# How do side-chain changes affect a nanobody against a YlxP-like protein?

A phenylalanine sits on a strand of the target, a YlxP-like protein from Clostridia, in a site that also takes in other strands, loops and a helical patch. What should a nanobody place against this surface?

Target sequence: MNVGILKVEIYLGDTFSLKDKRSVVKSVIERLKGKLNLSVAEVERQDDLRFAVIGISCVSSSKTHADSQLESALNFLEEDGRFFVQNIEREVFSF

Starting nanobody: QVQLVETGGGLVQPGGSLRLSCTASGFTFFYNAMNWVRQAPGKGLEWLSSIFSRSGKALYADSVKGRFTISRDNAKNTLYLQMNSLQPDDTAVYFCAKLGVVPDVELIEYWGQGTQVTVSS

Predicted starting complex, target first:
Amino acid sequence: MNVGILKVEIYLGDTFSLKDKRSVVKSVIERLKGKLNLSVAEVERQDDLRFAVIGISCVSSSKTHADSQLESALNFLEEDGRFFVQNIEREVFSF
Amino acid sequence: QVQLVETGGGLVQPGGSLRLSCTASGFTFFYNAMNWVRQAPGKGLEWLSSIFSRSGKALYADSVKGRFTISRDNAKNTLYLQMNSLQPDDTAVYFCAKLGVVPDVELIEYWGQGTQVTVSS
Repeated sequence: MNVGILKVEIYLGDTFSLKDKRSVVKSVIERLKGKLNLSVAEVERQDDLRFAVIGISCVSSSKTHADSQLESALNFLEEDGRFFVQNIEREVFSF
Repeated sequence: QVQLVETGGGLVQPGGSLRLSCTASGFTFFYNAMNWVRQAPGKGLEWLSSIFSRSGKALYADSVKGRFTISRDNAKNTLYLQMNSLQPDDTAVYFCAKLGVVPDVELIEYWGQGTQVTVSS
């Protein structure tokens, strides 16, 4: 069993309200879940107007497939255009 | 052991150019946004520019926009700052920095030793 994990810090720039940030983050999370069938949550910096930290995980019988799903999530985030991917932590564990 | 080593500083005349380099080790360079900051004599730290991880997109402080260009070579774990049209007010110690809240210098986790840039006639 292989577990892929991804922690991504995004910079939202000049978001004008916490409500606007939460709307963007909710949209991103819902789209990652729906389009890529990933486990996704905002995990840190929930009260920061300019940043969000998104946690992502997947499970697979294939290490290569788990890694490919994490790569797809990163590409999805980078193509969004509403924010910048600032920092990435990424691992695949075998159990 | 995160290590950042800045080079390329020196003495230059007003209007001149310099290219700074920063070599990085002890972390996955490609996964981290990188920053340039400076400290002028007797002043606090000033954020100058950030370059984001995989995308390579960049942000600049208004004070350097159009004159400075940040870039990175992920194969060499090296960050660059091309500085053009230098003025005496650009005189400072320049640092590269790993992990920071752009543009909040107070949250920078790791610094290099710095490289001195002096702009003087």

All structures and binding effects described here are computed predictions, not measurements. Residues are numbered sequentially along each chain, not by an antibody scheme. Each mutant is built on, and compared with, the reference: the best design so far.

## 1. V102I

The binder's V102, in the CDR3 loop, only grazes target Y11, F51 and Q86. Say we engineer in V102I: gain, loss, or no real change in binding?

Prediction: No real change. The longer isoleucine finds no lasting contact with the target, and the starting design remains the reference.

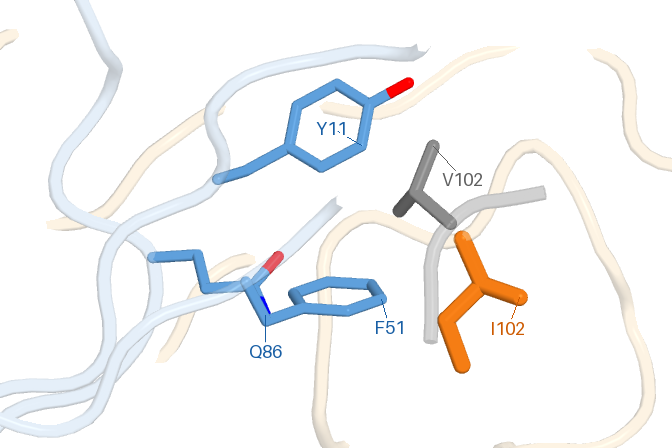
V102I near target Y11, F51 and Q86, with the old side chain gray, the new one orange and target residues blue. Dashes in these pictures mark polar contacts in a single prediction; the text counts only contacts that most of the models share.

## 2. A33S

In CDR1, A33 rests against target Q86, and their backbones share a hydrogen bond. Could A33S boost affinity?

Prediction: No, binding likely stays level. Serine keeps both contacts and adds a hydrogen bond to the target's Q86 backbone, which may only repay the cost of taking its hydroxyl out of water. Alanine stays.

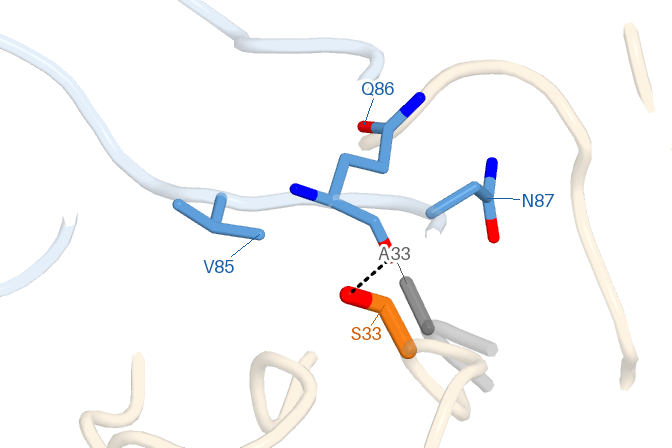
A33S beside target V85, Q86 and N87.

## 3. G100E

The backbone of G100, in CDR3, hydrogen-bonds to target Q86. With G100E, would the complex be more or less stable?

Prediction: About equally stable. Glutamate lies against target R45 and forms a salt bridge with it, but the bond to Q86 disappears. The two effects may cancel, and glycine stays.

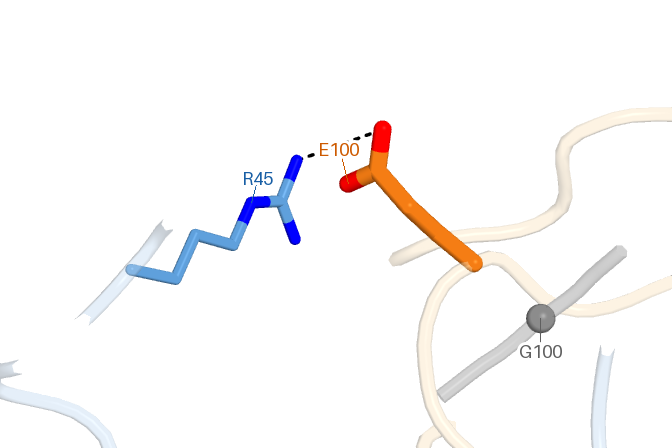
G100E with target R45.

## 4. R54G

In CDR2, R54 forms salt bridges with target E71 and E78, hydrogen-bonds to N75 and leans on L74, E78 and I88, near the target's like-charged R90. I need a binder at least as good as the reference. Does R54G clear that bar?

Prediction: No, it falls far short. The mutant cannot be placed reliably on the target. Glycine removes both the charge and the long side chain, which probably help anchor the loop.

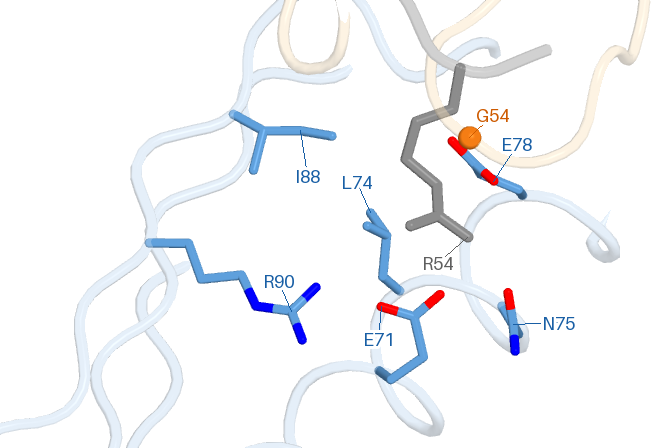
R54G among target E71, L74, N75, E78, I88 and R90.

## 5. F52A

The ring of F52, in CDR2, presses on target Y11, F84 and Q86. Say we introduce F52A: gain, loss, or no real change?

Prediction: A large gain, and this mutant becomes the reference. Alanine touches only target F84, but binder A33 and S50 now reach that ring too, and binder S53 gains a backbone-to-backbone hydrogen bond with target V85. Removing bulk seems to let the neighbors settle against the strand.

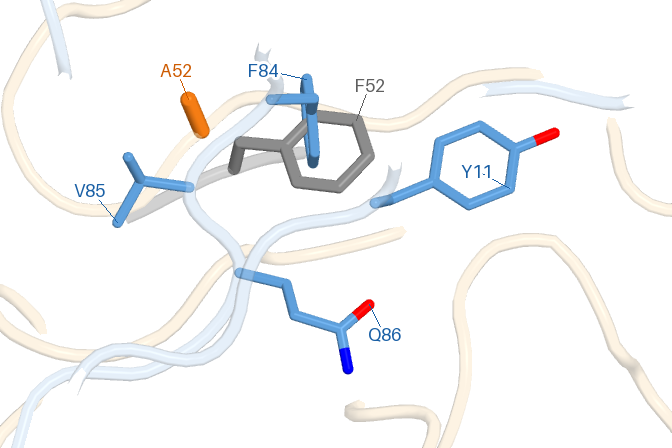
F52A with target Y11, F84, V85 and Q86.

## 6. I51Y

I51, in CDR2, makes only glancing contact with target F84. Could I51Y strengthen binding?

Prediction: No, it likely reduces binding, so isoleucine stays. Tyrosine touches target F84 just as lightly, and the contacts do not explain the loss.

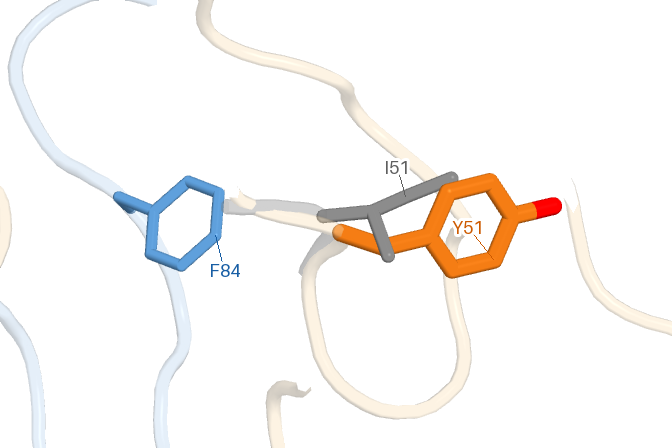
I51Y near target F84.

## 7. A52M

The binder's A52 sits against target F84. Would A52M make the complex more or less stable?

Prediction: Less stable. Methionine reaches target F84 and Q86, but binder A33 and S50 lose their hold on F84, and binder S53 loses its backbone pairing with target V85. These are the contacts that came with alanine, suggesting that bulk props the surfaces apart.

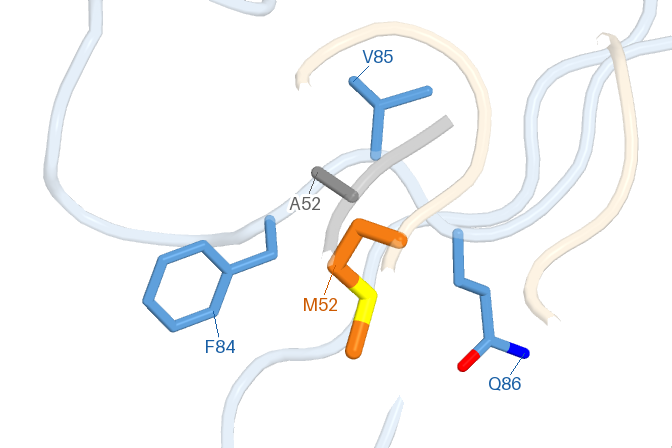
A52M beside target F84, V85 and Q86.

## 8. R54F

The binder's R54 pairs with target E71 and E78 and also contacts L74, N75 and I88. Is the R54F mutant at least as good as the reference?

Prediction: No, it falls short by a wide margin. The ring lies on target E71, L74 and E78 but cannot form salt bridges. Binder S55 gains a hydrogen bond to target E78, while binder S53 loses its bonds to the target's V85 and Q86 backbone. Nonpolar bulk apparently cannot replace arginine at this acidic patch.

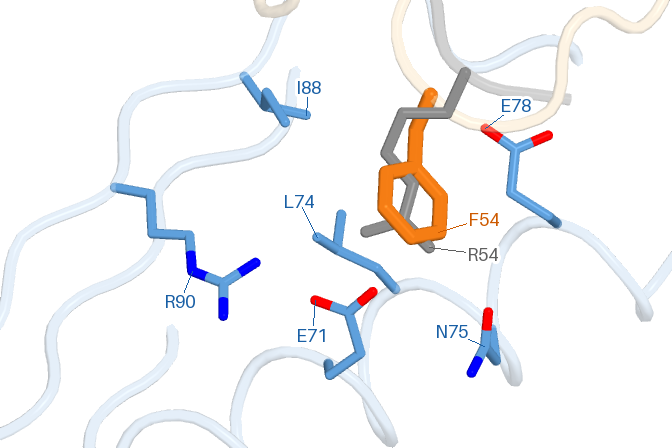
R54F among target E71, L74, N75, E78, I88 and R90.

## 9. S53P

In CDR2, S53 hydrogen-bonds to the backbone of target V85 and Q86 and touches I88. Say we make S53P: gain, loss, or no real change?

Prediction: A gain, and the change is carried forward. Proline gives up those bonds and rests on target Q86 and I88. Binder N32 and the Y31 backbone gain hydrogen bonds to target N87, and Y31 meets target E89, though binder K57 loses its bond to the target's G81 backbone. Proline may stiffen the loop in a shape that suits the strand.

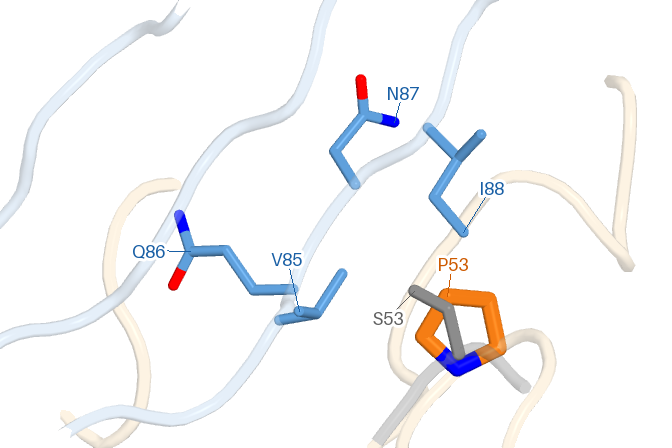
S53P along target V85, Q86, N87 and I88.

## 10. V101D

V101, in CDR3, nestles against the rings of target Y11 and F51. Could V101D raise affinity?

Prediction: Yes, it likely boosts binding, making this the new reference. Aspartate still touches target F51, and adds a salt bridge with R45 and a hydrogen bond to Q86. These probably outweigh repulsion from the target's nearby E9.

Elsewhere, binder K57 regains its bond to target G81, and binder P53 shifts from target Q86 to V85. Binder Y31 and G100 let go of target E89 and Q86, respectively.

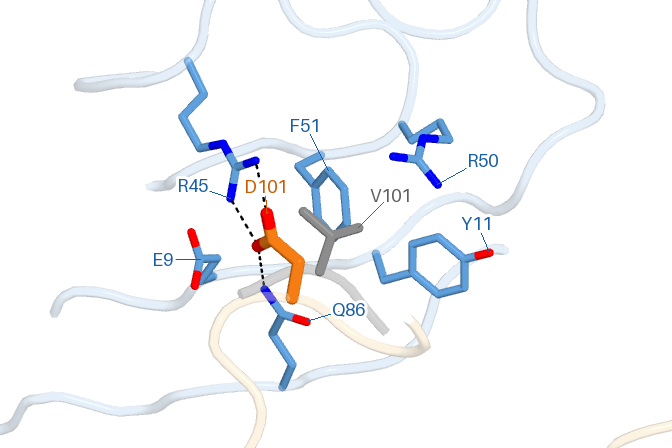
V101D with target E9, Y11, R45, R50, F51 and Q86.

## 11. A52L

The methyl group of binder A52 meets target F84. If A52L goes in, is the complex more or less stable?

Prediction: Far less stable. No dependable binding arrangement emerges, so there are no new contacts to read. As with phenylalanine and methionine, the likely trouble is too much side chain for the space.

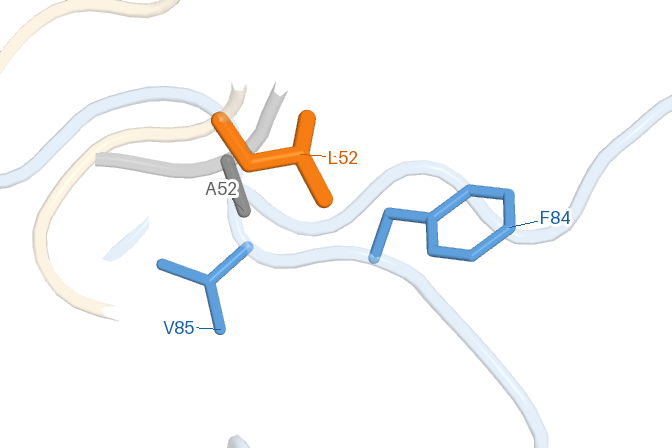
A52L near target F84 and V85.

## 12. A33N

Binder A33 now touches target F84 as well as Q86, with which it pairs backbones. I need to match or beat the reference. Does A33N manage that?

Prediction: No, it falls short. Asparagine adds a hydrogen bond to the target's Q86 backbone but loses F84, and binder K57 releases target G81. A larger polar group seems a poor fit beside the aromatic ring.

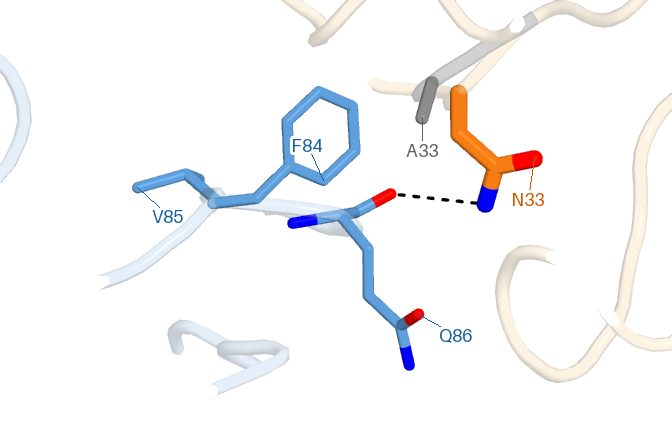
A33N beside target F84, V85 and Q86.

## 13. D101S

Binder D101 pairs with target R45, hydrogen-bonds to Q86 and touches F51, close to the target's acidic E9. Say we engineer in D101S: gain, loss, or no real change?

Prediction: A large loss. Serine keeps target F51 and hydrogen-bonds to R45, while binder V102 settles against target Q86. Losing the salt bridge and aspartate's bond to Q86 probably costs much more than is saved by easing the repulsion.

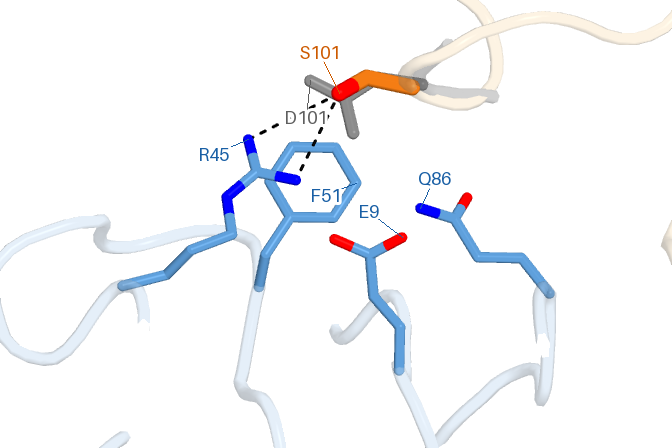
D101S with target E9, R45, F51 and Q86.

## 14. E106G

E106, in CDR3, has no persistent contact with the target. Could E106G improve affinity?

Prediction: No, binding likely stays level. Glycine makes no lasting contact either, consistent with a position outside the interface. The reference keeps glutamate.

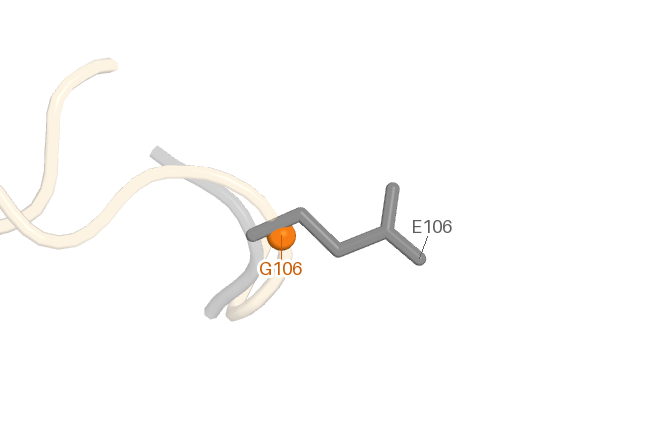
E106G, with no target residue close enough to be drawn.

## 15. V102I

In the current reference, binder V102 lies against target F84, and its backbone hydrogen-bonds to target Q86. In this setting, would V102I leave the complex more or less stable?

Prediction: About equally stable. Isoleucine keeps both contacts and also reaches target Y11, but that extra touch appears to be worth little. Valine stays.

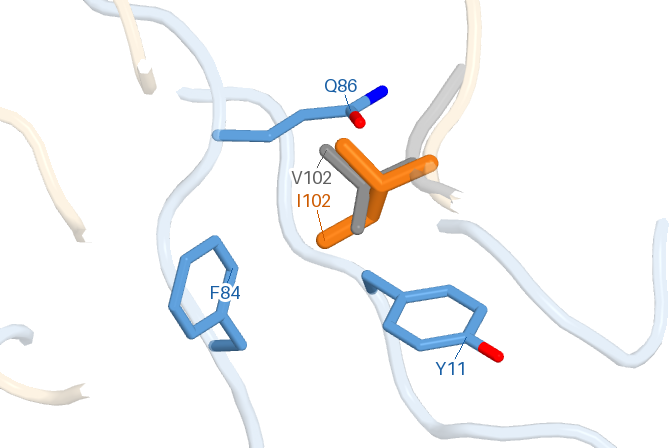
V102I near target Y11, F84 and Q86.

## 16. D101E

Binder D101 engages target R45, F51 and Q86 with a short acidic side chain. Does D101E give a binder at least as good as the reference?

Prediction: No, it falls short. Glutamate keeps the salt bridge with target R45 and the contact with F51, but loses the bond to Q86 and sits near the target's acidic D48 instead of E9. Reach seems to matter as well as charge.

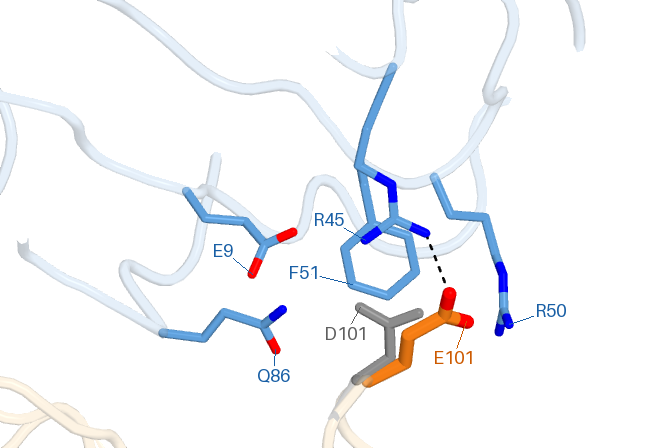
D101E with target E9, R45, R50, F51 and Q86.

## Which design comes out best?

The F52A/S53P/V101D mutant is predicted to bind far better than the starting nanobody, and its interface is modelled with confidence.

Final sequence: QVQLVETGGGLVQPGGSLRLSCTASGFTFFYNAMNWVRQAPGKGLEWLSSIAPRSGKALYADSVKGRFTISRDNAKNTLYLQMNSLQPDDTAVYFCAKLGDVPDVELIEYWGQGTQVTVSS

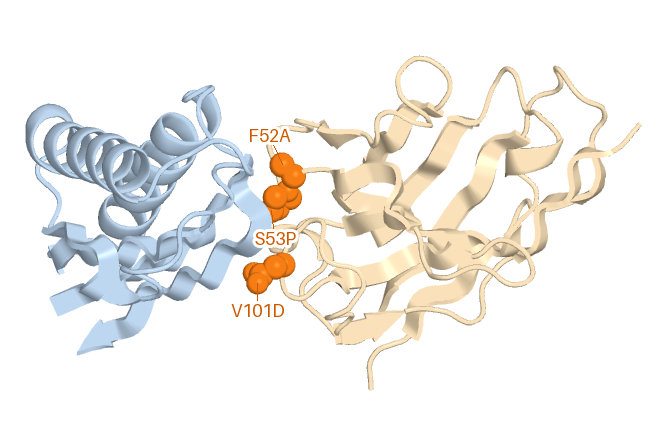
The whole final complex, with the target pale blue, the binder pale orange and side chains that differ from the start as orange spheres.

## What does this target want from a binder?

The predictions favor a close fit around target F84, supplied by binder A33, S50, A52, K57, L59 and V102. Alanine suits position 52 better than phenylalanine, methionine or leucine. Position 33 also favors a small residue, tolerating serine in the starting design but faring worse with asparagine later. Along the same strand, binder Y31 and A33 pair backbones with target I88 and Q86, and proline is preferred to serine at binder position 53.

They also favor matched charges: arginine at binder position 54 for target E71 and E78, and aspartate at 101 for target R45 and Q86. Glycine or phenylalanine at 54, or serine at 101, carries a large predicted cost, and even glutamate at 101 loses ground, as does tyrosine at 51.

An added contact alone, as with A33S or V102I, need not improve predicted binding. Judge a side chain also by what it lets its neighbors reach.